Engineer: The binder covers a surface of a bacterial mRNA interferase where hydrophobic strand residues lie among loops, lysines and a short stretch of helix.

The target sequence is MAEIEIWRGDIVLVDLSGALGGEKKNDASIGARPCVVVQNDGGNRASPLTIVAPLNDAKQYKGYPTQVQVTPQDGVQKDCIVDCGHLRNIDRDARIQKWLGRLSAAAMTRVNEALKASLGL

The starting minibinder, 63 residues long, is ETEYFLYFIKDGNEYFADVFFEGGEVTEADIILIKDGKVRPLSKSEIDQDFINISKSLIEKIQ

Modelled complex:
Amino acid sequence: MAEIEIWRGDIVLVDLSGALGGEKKNDASIGARPCVVVQNDGGNRASPLTIVAPLNDAKQYKGYPTQVQVTPQDGVQKDCIVDCGHLRNIDRDARIQKWLGRLSAAAMTRVNEALKASLGL
Amino acid sequence: ETEYFLYFIKDGNEYFADVFFEGGEVTEADIILIKDGKVRPLSKSEIDQDFINISKSLIEKIQ
Repeated sequence: MAEIEIWRGDIVLVDLSGALGGEKKNDASIGARPCVVVQNDGGNRASPLTIVAPLNDAKQYKGYPTQVQVTPQDGVQKDCIVDCGHLRNIDRDARIQKWLGRLSAAAMTRVNEALKASLGL
Repeated sequence: ETEYFLYFIKDGNEYFADVFFEGGEVTEADIILIKDGKVRPLSKSEIDQDFINISKSLIEKIQ
């Protein structure tokens, strides 16, 4: 796999599997989640870690200010939510499997507001 | 219903699946093909029983 340089707003597939024996050596991976990179790009260049917000199916929308509804017009493959209430700090090289796309600027503006809500800012 | 996120290789191609599961059955599946640095959602007709069986098998291993 070629080295992937990540930028804020990227949609990436993140391997969230635990370090379990035989679970994850075959052709399948369970626990892989699509996520949006939300860490600033200075941090993305300087640190092996990044911060991501997971994506879920639009059916998981509960109306929380920490959830952002996005559609294919925003760069996702179906109606989804960006879950800014469950941020993850991950090792970029160990966990990011694939680049899946990039959120629109309009969607990232809404993500910024959801992040403020999530973090009490 | 419980939402599962699955990654698997089928016939040499990489797929990511967002699957809902209830009562031992897949109730919804949205699958994307990941190929050559690009993603493409599969149509409803492309998601055949083989994809459903793979998804069920993967989910059952973690229960």

Analyst: Every structure and binding outcome here comes from computational prediction, not measurement.

Engineer: The first design changes the binder's Y to F at position 7, F to R at position 16 and D to E at position 30. Both rings touch target L13, F16 also meets target P34, and D30 pairs with target K78. Would this hurt the predicted grip?

Analyst: Yes, binding is predicted to weaken greatly. No reliable pose emerges. Putting arginine on a hydrophobic patch is a plausible cause, though the three replacements cannot be separated.

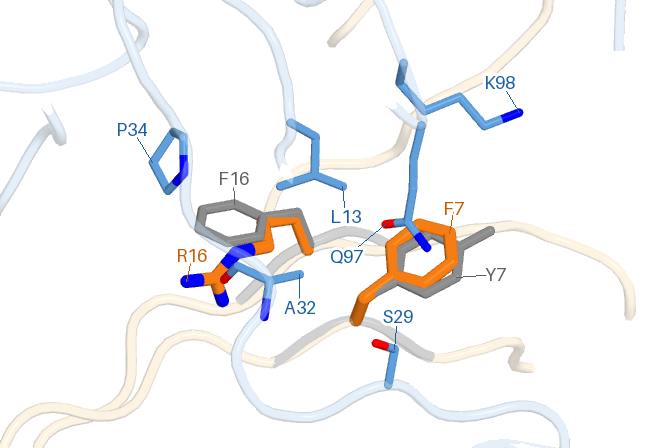
Y to F at position 7 and F to R at position 16, overlaid on the earlier pose near target L13 and P34, with old side chains gray, new ones orange and target residues blue. In every panel, a dashed line is a polar contact in that particular model; the text goes by what most predictions agree on, which may be fewer bonds.

Engineer: Take L to V at position 6, against target I30, and E to D at position 28, which pairs with target K59 near target D57. Would you expect them to destabilise the complex?

Analyst: No, it is predicted to be stabilised, and this becomes the baseline. Binder V6 keeps its contact, and D28 keeps the salt bridge while no longer lying close to target D57. Less repulsion between acids may explain the gain.

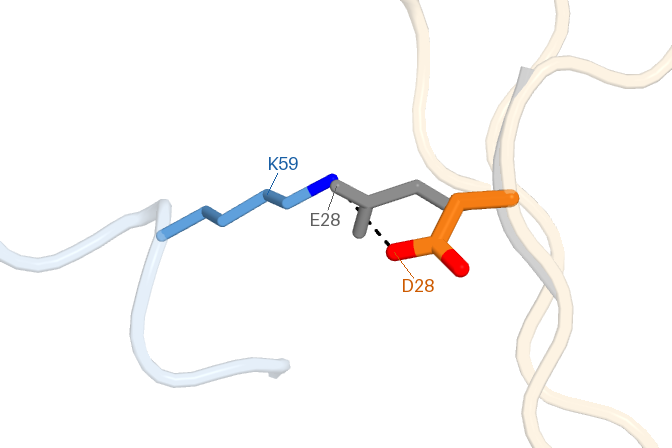
E to D at position 28, beside target K59.

Engineer: Binder D28 pairs with target K59, I34 rests on target K98 and L100, and L58 grazes target I30. Will D to L at position 28, I to P at position 34 and L to Q at position 58 let the binder engage more strongly?

Analyst: No, far less strongly in the prediction, which cannot place the binder with confidence. Leucine cannot form the salt bridge, and proline may disrupt the third strand.

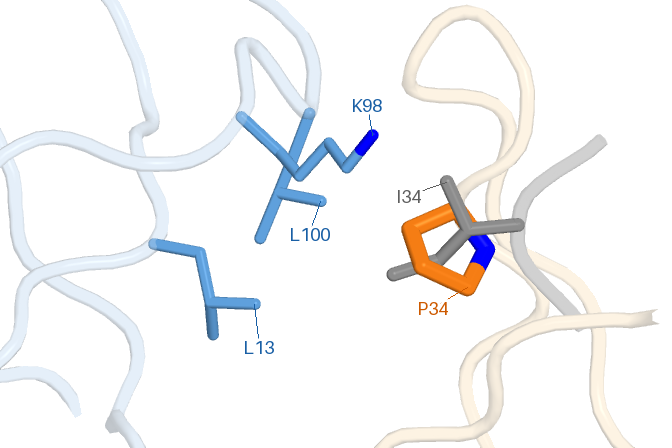
I to P at position 34, overlaid on the earlier pose near target K98 and L100.

Engineer: Binder V6 touches target I30, and V39 touches target Q77 and L100. Would you expect V to A at position 6 and V to E at position 39 to loosen the hold?

Analyst: Yes, the predicted hold loosens sharply, leaving the pose uncertain. Alanine offers less packing surface, and glutamate probably suits the target's leucine poorly.

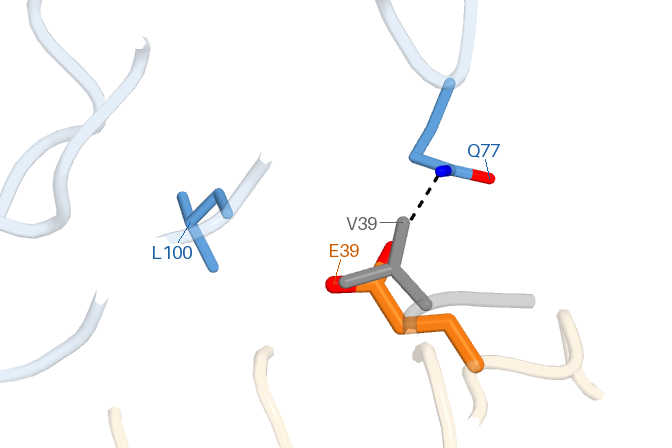
V to E at position 39, beside target Q77 and L100.

Engineer: In the second strand, E14 pairs with target K98 and F16 covers target L13 and P34. Would E to M at position 14 and F to Y at position 16 hurt the modelled grip?

Analyst: Yes, modelled binding is much weaker. Methionine touches target K98 without a salt bridge, while tyrosine keeps the ring's contacts and adds target L100. Elsewhere, binder E1 loses its bridge to target K59, and F5 loses its backbone hydrogen bond to target A28 and its packing on S29. Those losses may outweigh the added contact.

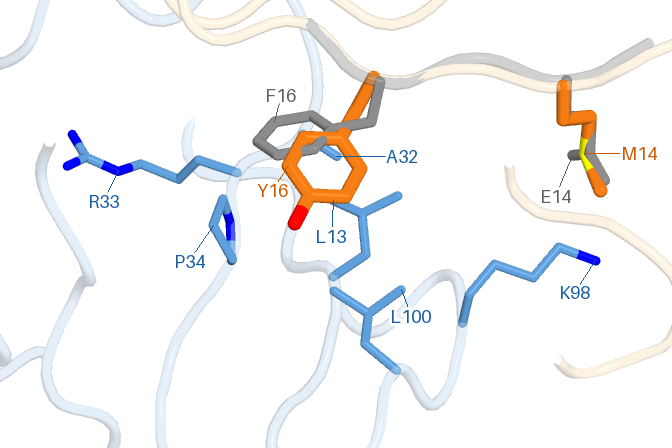
F to Y at position 16 and E to M at position 14, near target L13, P34, K98 and L100.

Engineer: Consider V to L at position 6, I to F at position 32 and P to K at position 41. V6 meets target I30, while I32 rests on target Q77 and P41 just brushes it. Would you expect these to destabilise the complex?

Analyst: No, the computed complex is more stable, so all three enter the baseline. L6 still meets target I30, F32 spans target Q77 and K78, and K41 skims both. Binder F16 also reaches target L100. The broad new ring may pack well along the glutamine and lysine side chains, although its effect is not isolated.

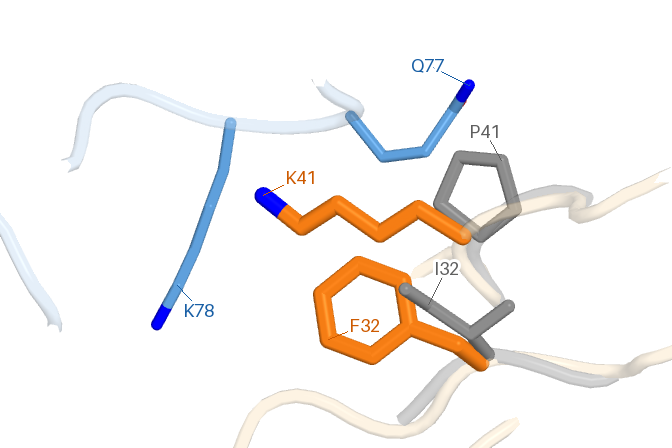
I to F at position 32 and P to K at position 41, beside target Q77 and K78.

Engineer: Binder E14 pairs with target K98, F16 covers target L13, P34 and L100, and F32 spans target Q77 and K78. Will E to D at position 14, F to V at position 16 and F to Y at position 32 strengthen engagement?

Analyst: No, predicted engagement is far weaker. D14 keeps the bridge, but V16 reaches only target L13, and Y32 only target Q77. Binder E3 also loses hydrogen bonds to target N56 and the D57 backbone. Reduced packing probably contributes.

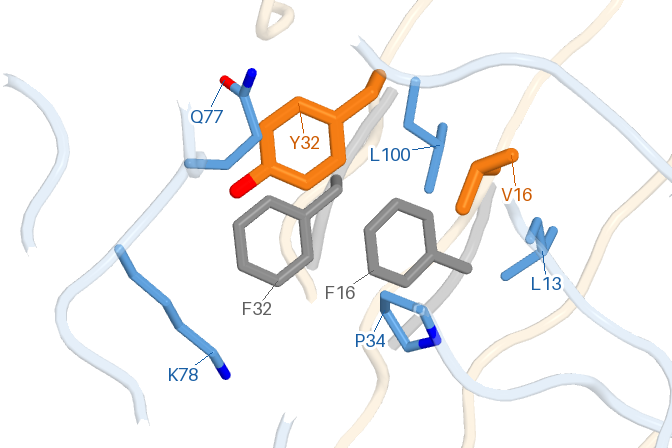
F to V at position 16 and F to Y at position 32, near target L13, P34, Q77 and K78.

Engineer: Binder E3 hydrogen-bonds to target N56, Q60 and the D57 backbone, and L6 touches target I30. Would you expect E to Q at position 3 and L to M at position 6 to loosen the hold?

Analyst: Yes, it is predicted to loosen greatly. M6 keeps its contact, but Q3 finds no lasting partner. Binder Y7 and D18 also stop packing against target G31 and K78, respectively. Those hydrogen bonds may need a carboxylate, despite the nearby target acid.

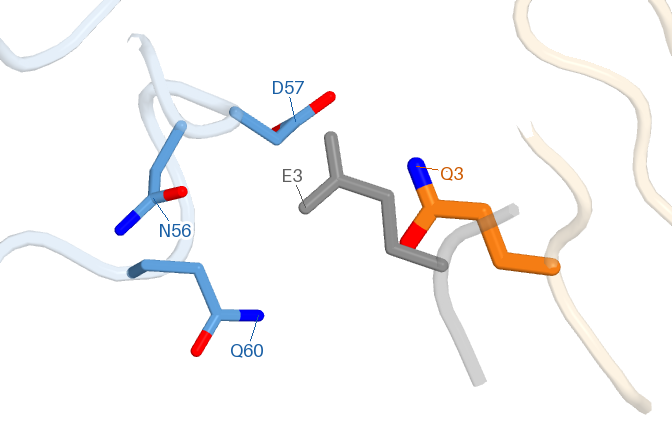
E to Q at position 3, beside target N56, D57 and Q60.

Engineer: What about F to S at position 16, over target L13, P34 and L100, with D to E at position 28, opposite target K59? Would that hurt the predicted grip?

Analyst: Yes, binding is expected to weaken. E28 retains the bridge, but S16 only grazes target L13, so lost hydrophobic cover is the likelier cause. Binder E3 also loses its hydrogen bond to target N56.

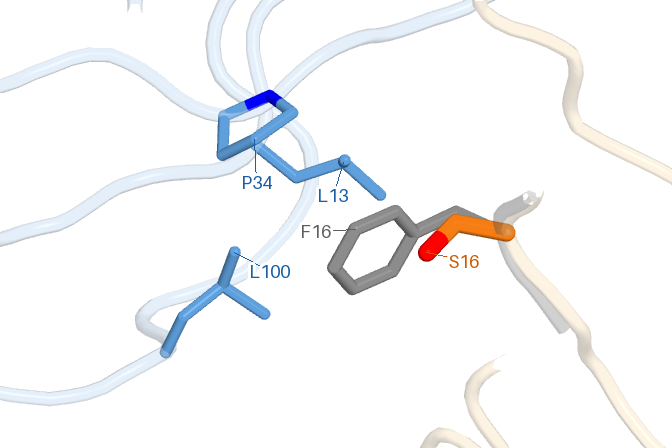
F to S at position 16, near target L13, P34 and L100.

Engineer: Binder F5 makes backbone hydrogen bonds with target A28 and I30 and lies against target S29, R33 and P34. E14 pairs with target K98, and F32 covers target Q77 and K78. Would you expect F to Y at position 5, E to D at position 14 and F to R at position 32 to destabilise the complex?

Analyst: Yes, severe destabilisation is predicted, with no dependable pose. The added hydroxyl may not fit, and arginine may repel target K78.

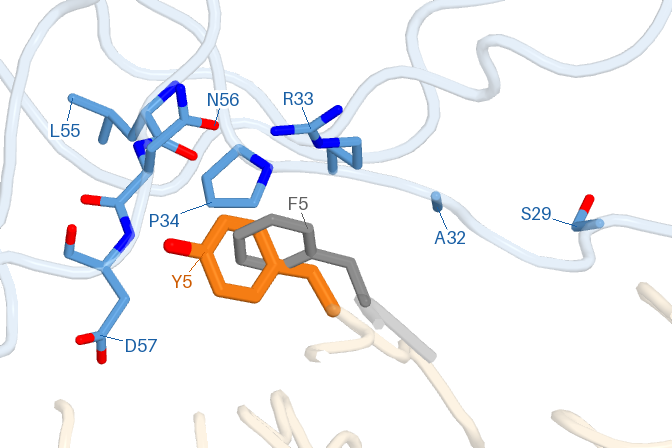
F to Y at position 5, among target S29, R33, P34 and N56.

Engineer: Binder Y4 touches target A28, F20 lies on target D57 and K59, and L58 brushes target I30. Will Y to W at position 4, F to Y at position 20 and L to F at position 58 let it engage more strongly?

Analyst: No, it is expected to engage far less strongly. All three side chains grow, so crowding is possible, but no trustworthy contacts remain to explain the result.

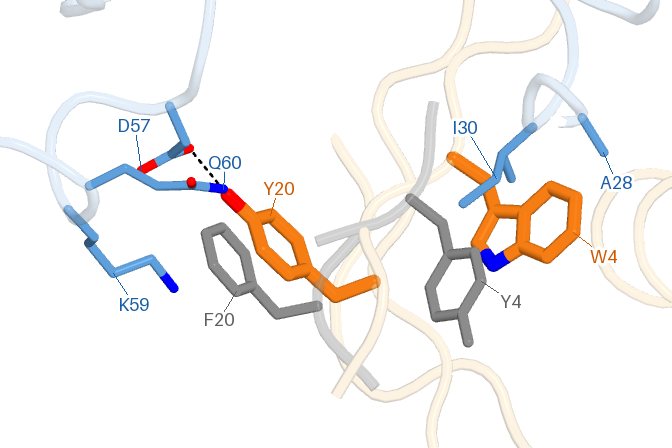
F to Y at position 20 and Y to W at position 4, near target A28, D57 and K59.

Engineer: Binder E1 skims target K59, E3 bonds to target N56, D57 and Q60, and E14 pairs with target K98. Would you expect E to G at position 1, E to L at position 3 and E to K at position 14 to loosen the hold?

Analyst: Yes, the modelled hold is much looser and the placement unclear. Leucine cannot make glutamate's hydrogen bonds, and lysine probably repels target K98.

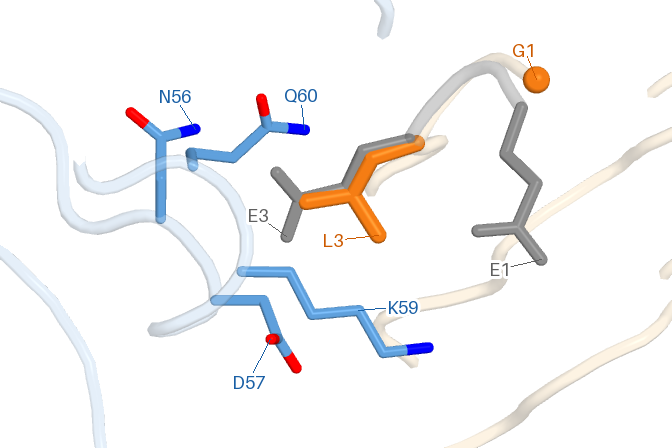
E to L at position 3 and E to G at position 1, overlaid on the earlier pose near target N56, K59 and Q60.

Engineer: Binder D18 bridges to target K78 near target D57, and V39 meets target Q77 and L100. Would D to R at position 18 and V to N at position 39 hurt the computed grip?

Analyst: Yes, computed binding falls steeply, without a settled pose. Reversing the charge beside target K78 and putting a polar group against target L100 could both be costly.

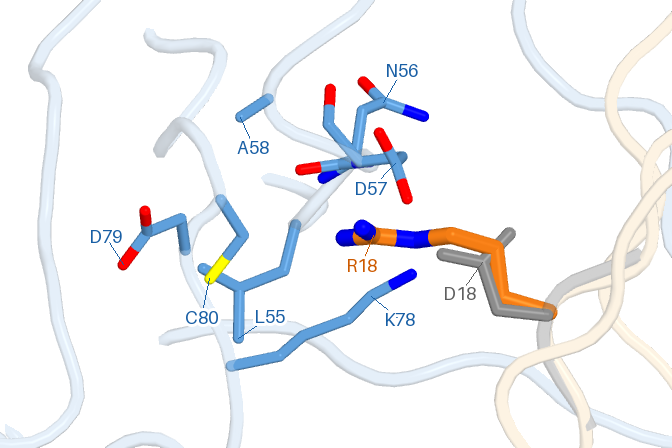
D to R at position 18, overlaid on the earlier pose near target D57 and K78.

Engineer: Binder L6 meets target I30, F16 covers target L13, P34 and L100, and F20 lies on target D57 and K59. Would you expect L to M at position 6, F to R at position 16 and F to Y at position 20 to destabilise the complex?

Analyst: Yes, it is predicted to be far less stable, and its contacts are uncertain. Arginine on the hydrophobic patch is again a suspect, though the other replacements also appear in designs that fare poorly.

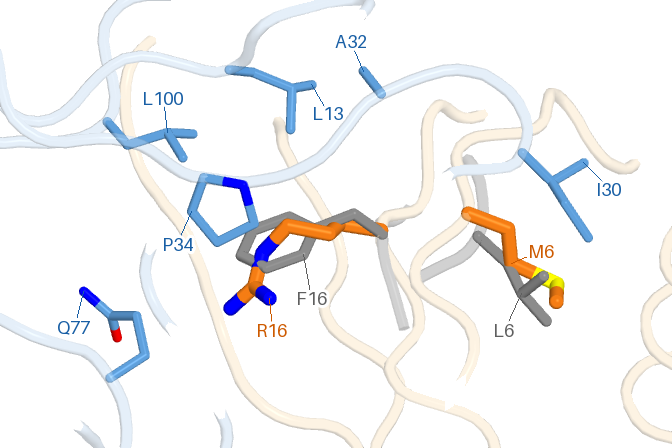
F to R at position 16 and L to M at position 6, near target L13, I30, P34 and L100.

Engineer: Binder D30 pairs with target K78 near target D57, and G37, in a loop, grazes target W99. Will D to F at position 30 and G to R at position 37 strengthen engagement?

Analyst: No, modelled engagement is far weaker. F30 touches target K78 without the bridge, R37 makes only glancing contact with target W99, and binder E3 lets go of target N56. Packing apparently cannot make up for the lost polar contacts.

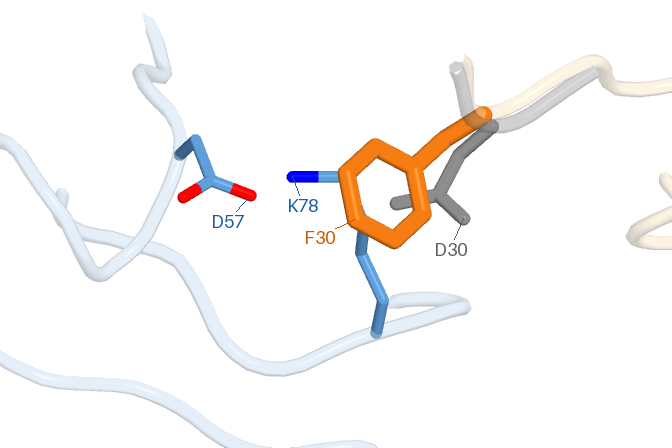
D to F at position 30, beside target D57 and K78.

Engineer: Binder L6 rests on target I30, and K41 skims target Q77 and K78. Would you expect L to V at position 6 and K to L at position 41 to loosen the hold?

Analyst: No, the predicted hold tightens, and both replacements are kept. Their contacts are essentially unchanged and do not explain the gain, though removing a positive charge near target K78 may help.

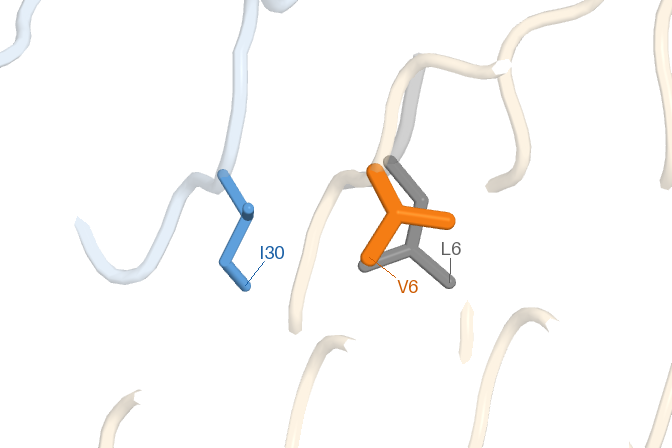
L to V at position 6, beside target I30.

Engineer: Which design is best overall?

Analyst: That last one, which has a confidently modelled interface and is predicted to bind far better than the start. It carries L to V at position 6, E to D at position 28, I to F at position 32 and P to L at position 41.

Its sequence is ETEYFVYFIKDGNEYFADVFFEGGEVTDADIFLIKDGKVRLLSKSEIDQDFINISKSLIEKIQ

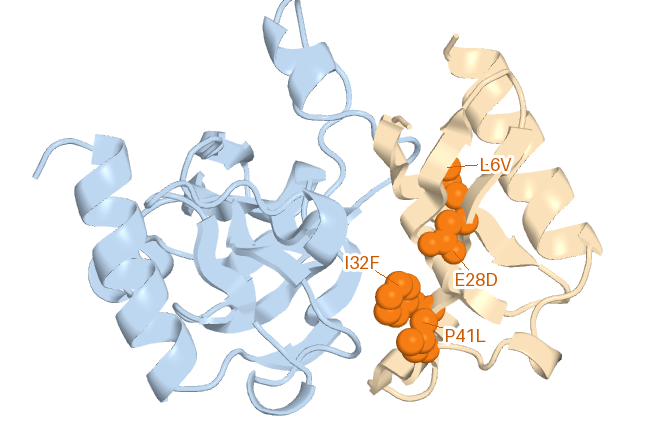
The final complex, with the target pale blue, the binder pale orange and side chains that differ from the start as orange spheres.

Engineer: What does this target want from a binder?

Analyst: Replacements always come in groups here, so individual preferences are inferences. The predictions favor a first strand whose F5 and Y7 make backbone hydrogen bonds to the target's loop around I30, with valine or leucine at position 6. They favor phenylalanine at binder positions 5, 16, 20 and 32, notably F16 over target L13, P34 and L100, and F32 across target Q77 and K78. Binder I34 and V39 add hydrophobic cover for target L100.

Around that packing, they favor binder acids: E3 for hydrogen bonds, E14 facing target K98, D18 and D30 facing target K78, and the short D28 facing target K59. They argue against removing those acids, placing positive charges opposite the target's lysines, shrinking the central rings, making hydrophobic contacts polar, or putting proline in a contacting strand.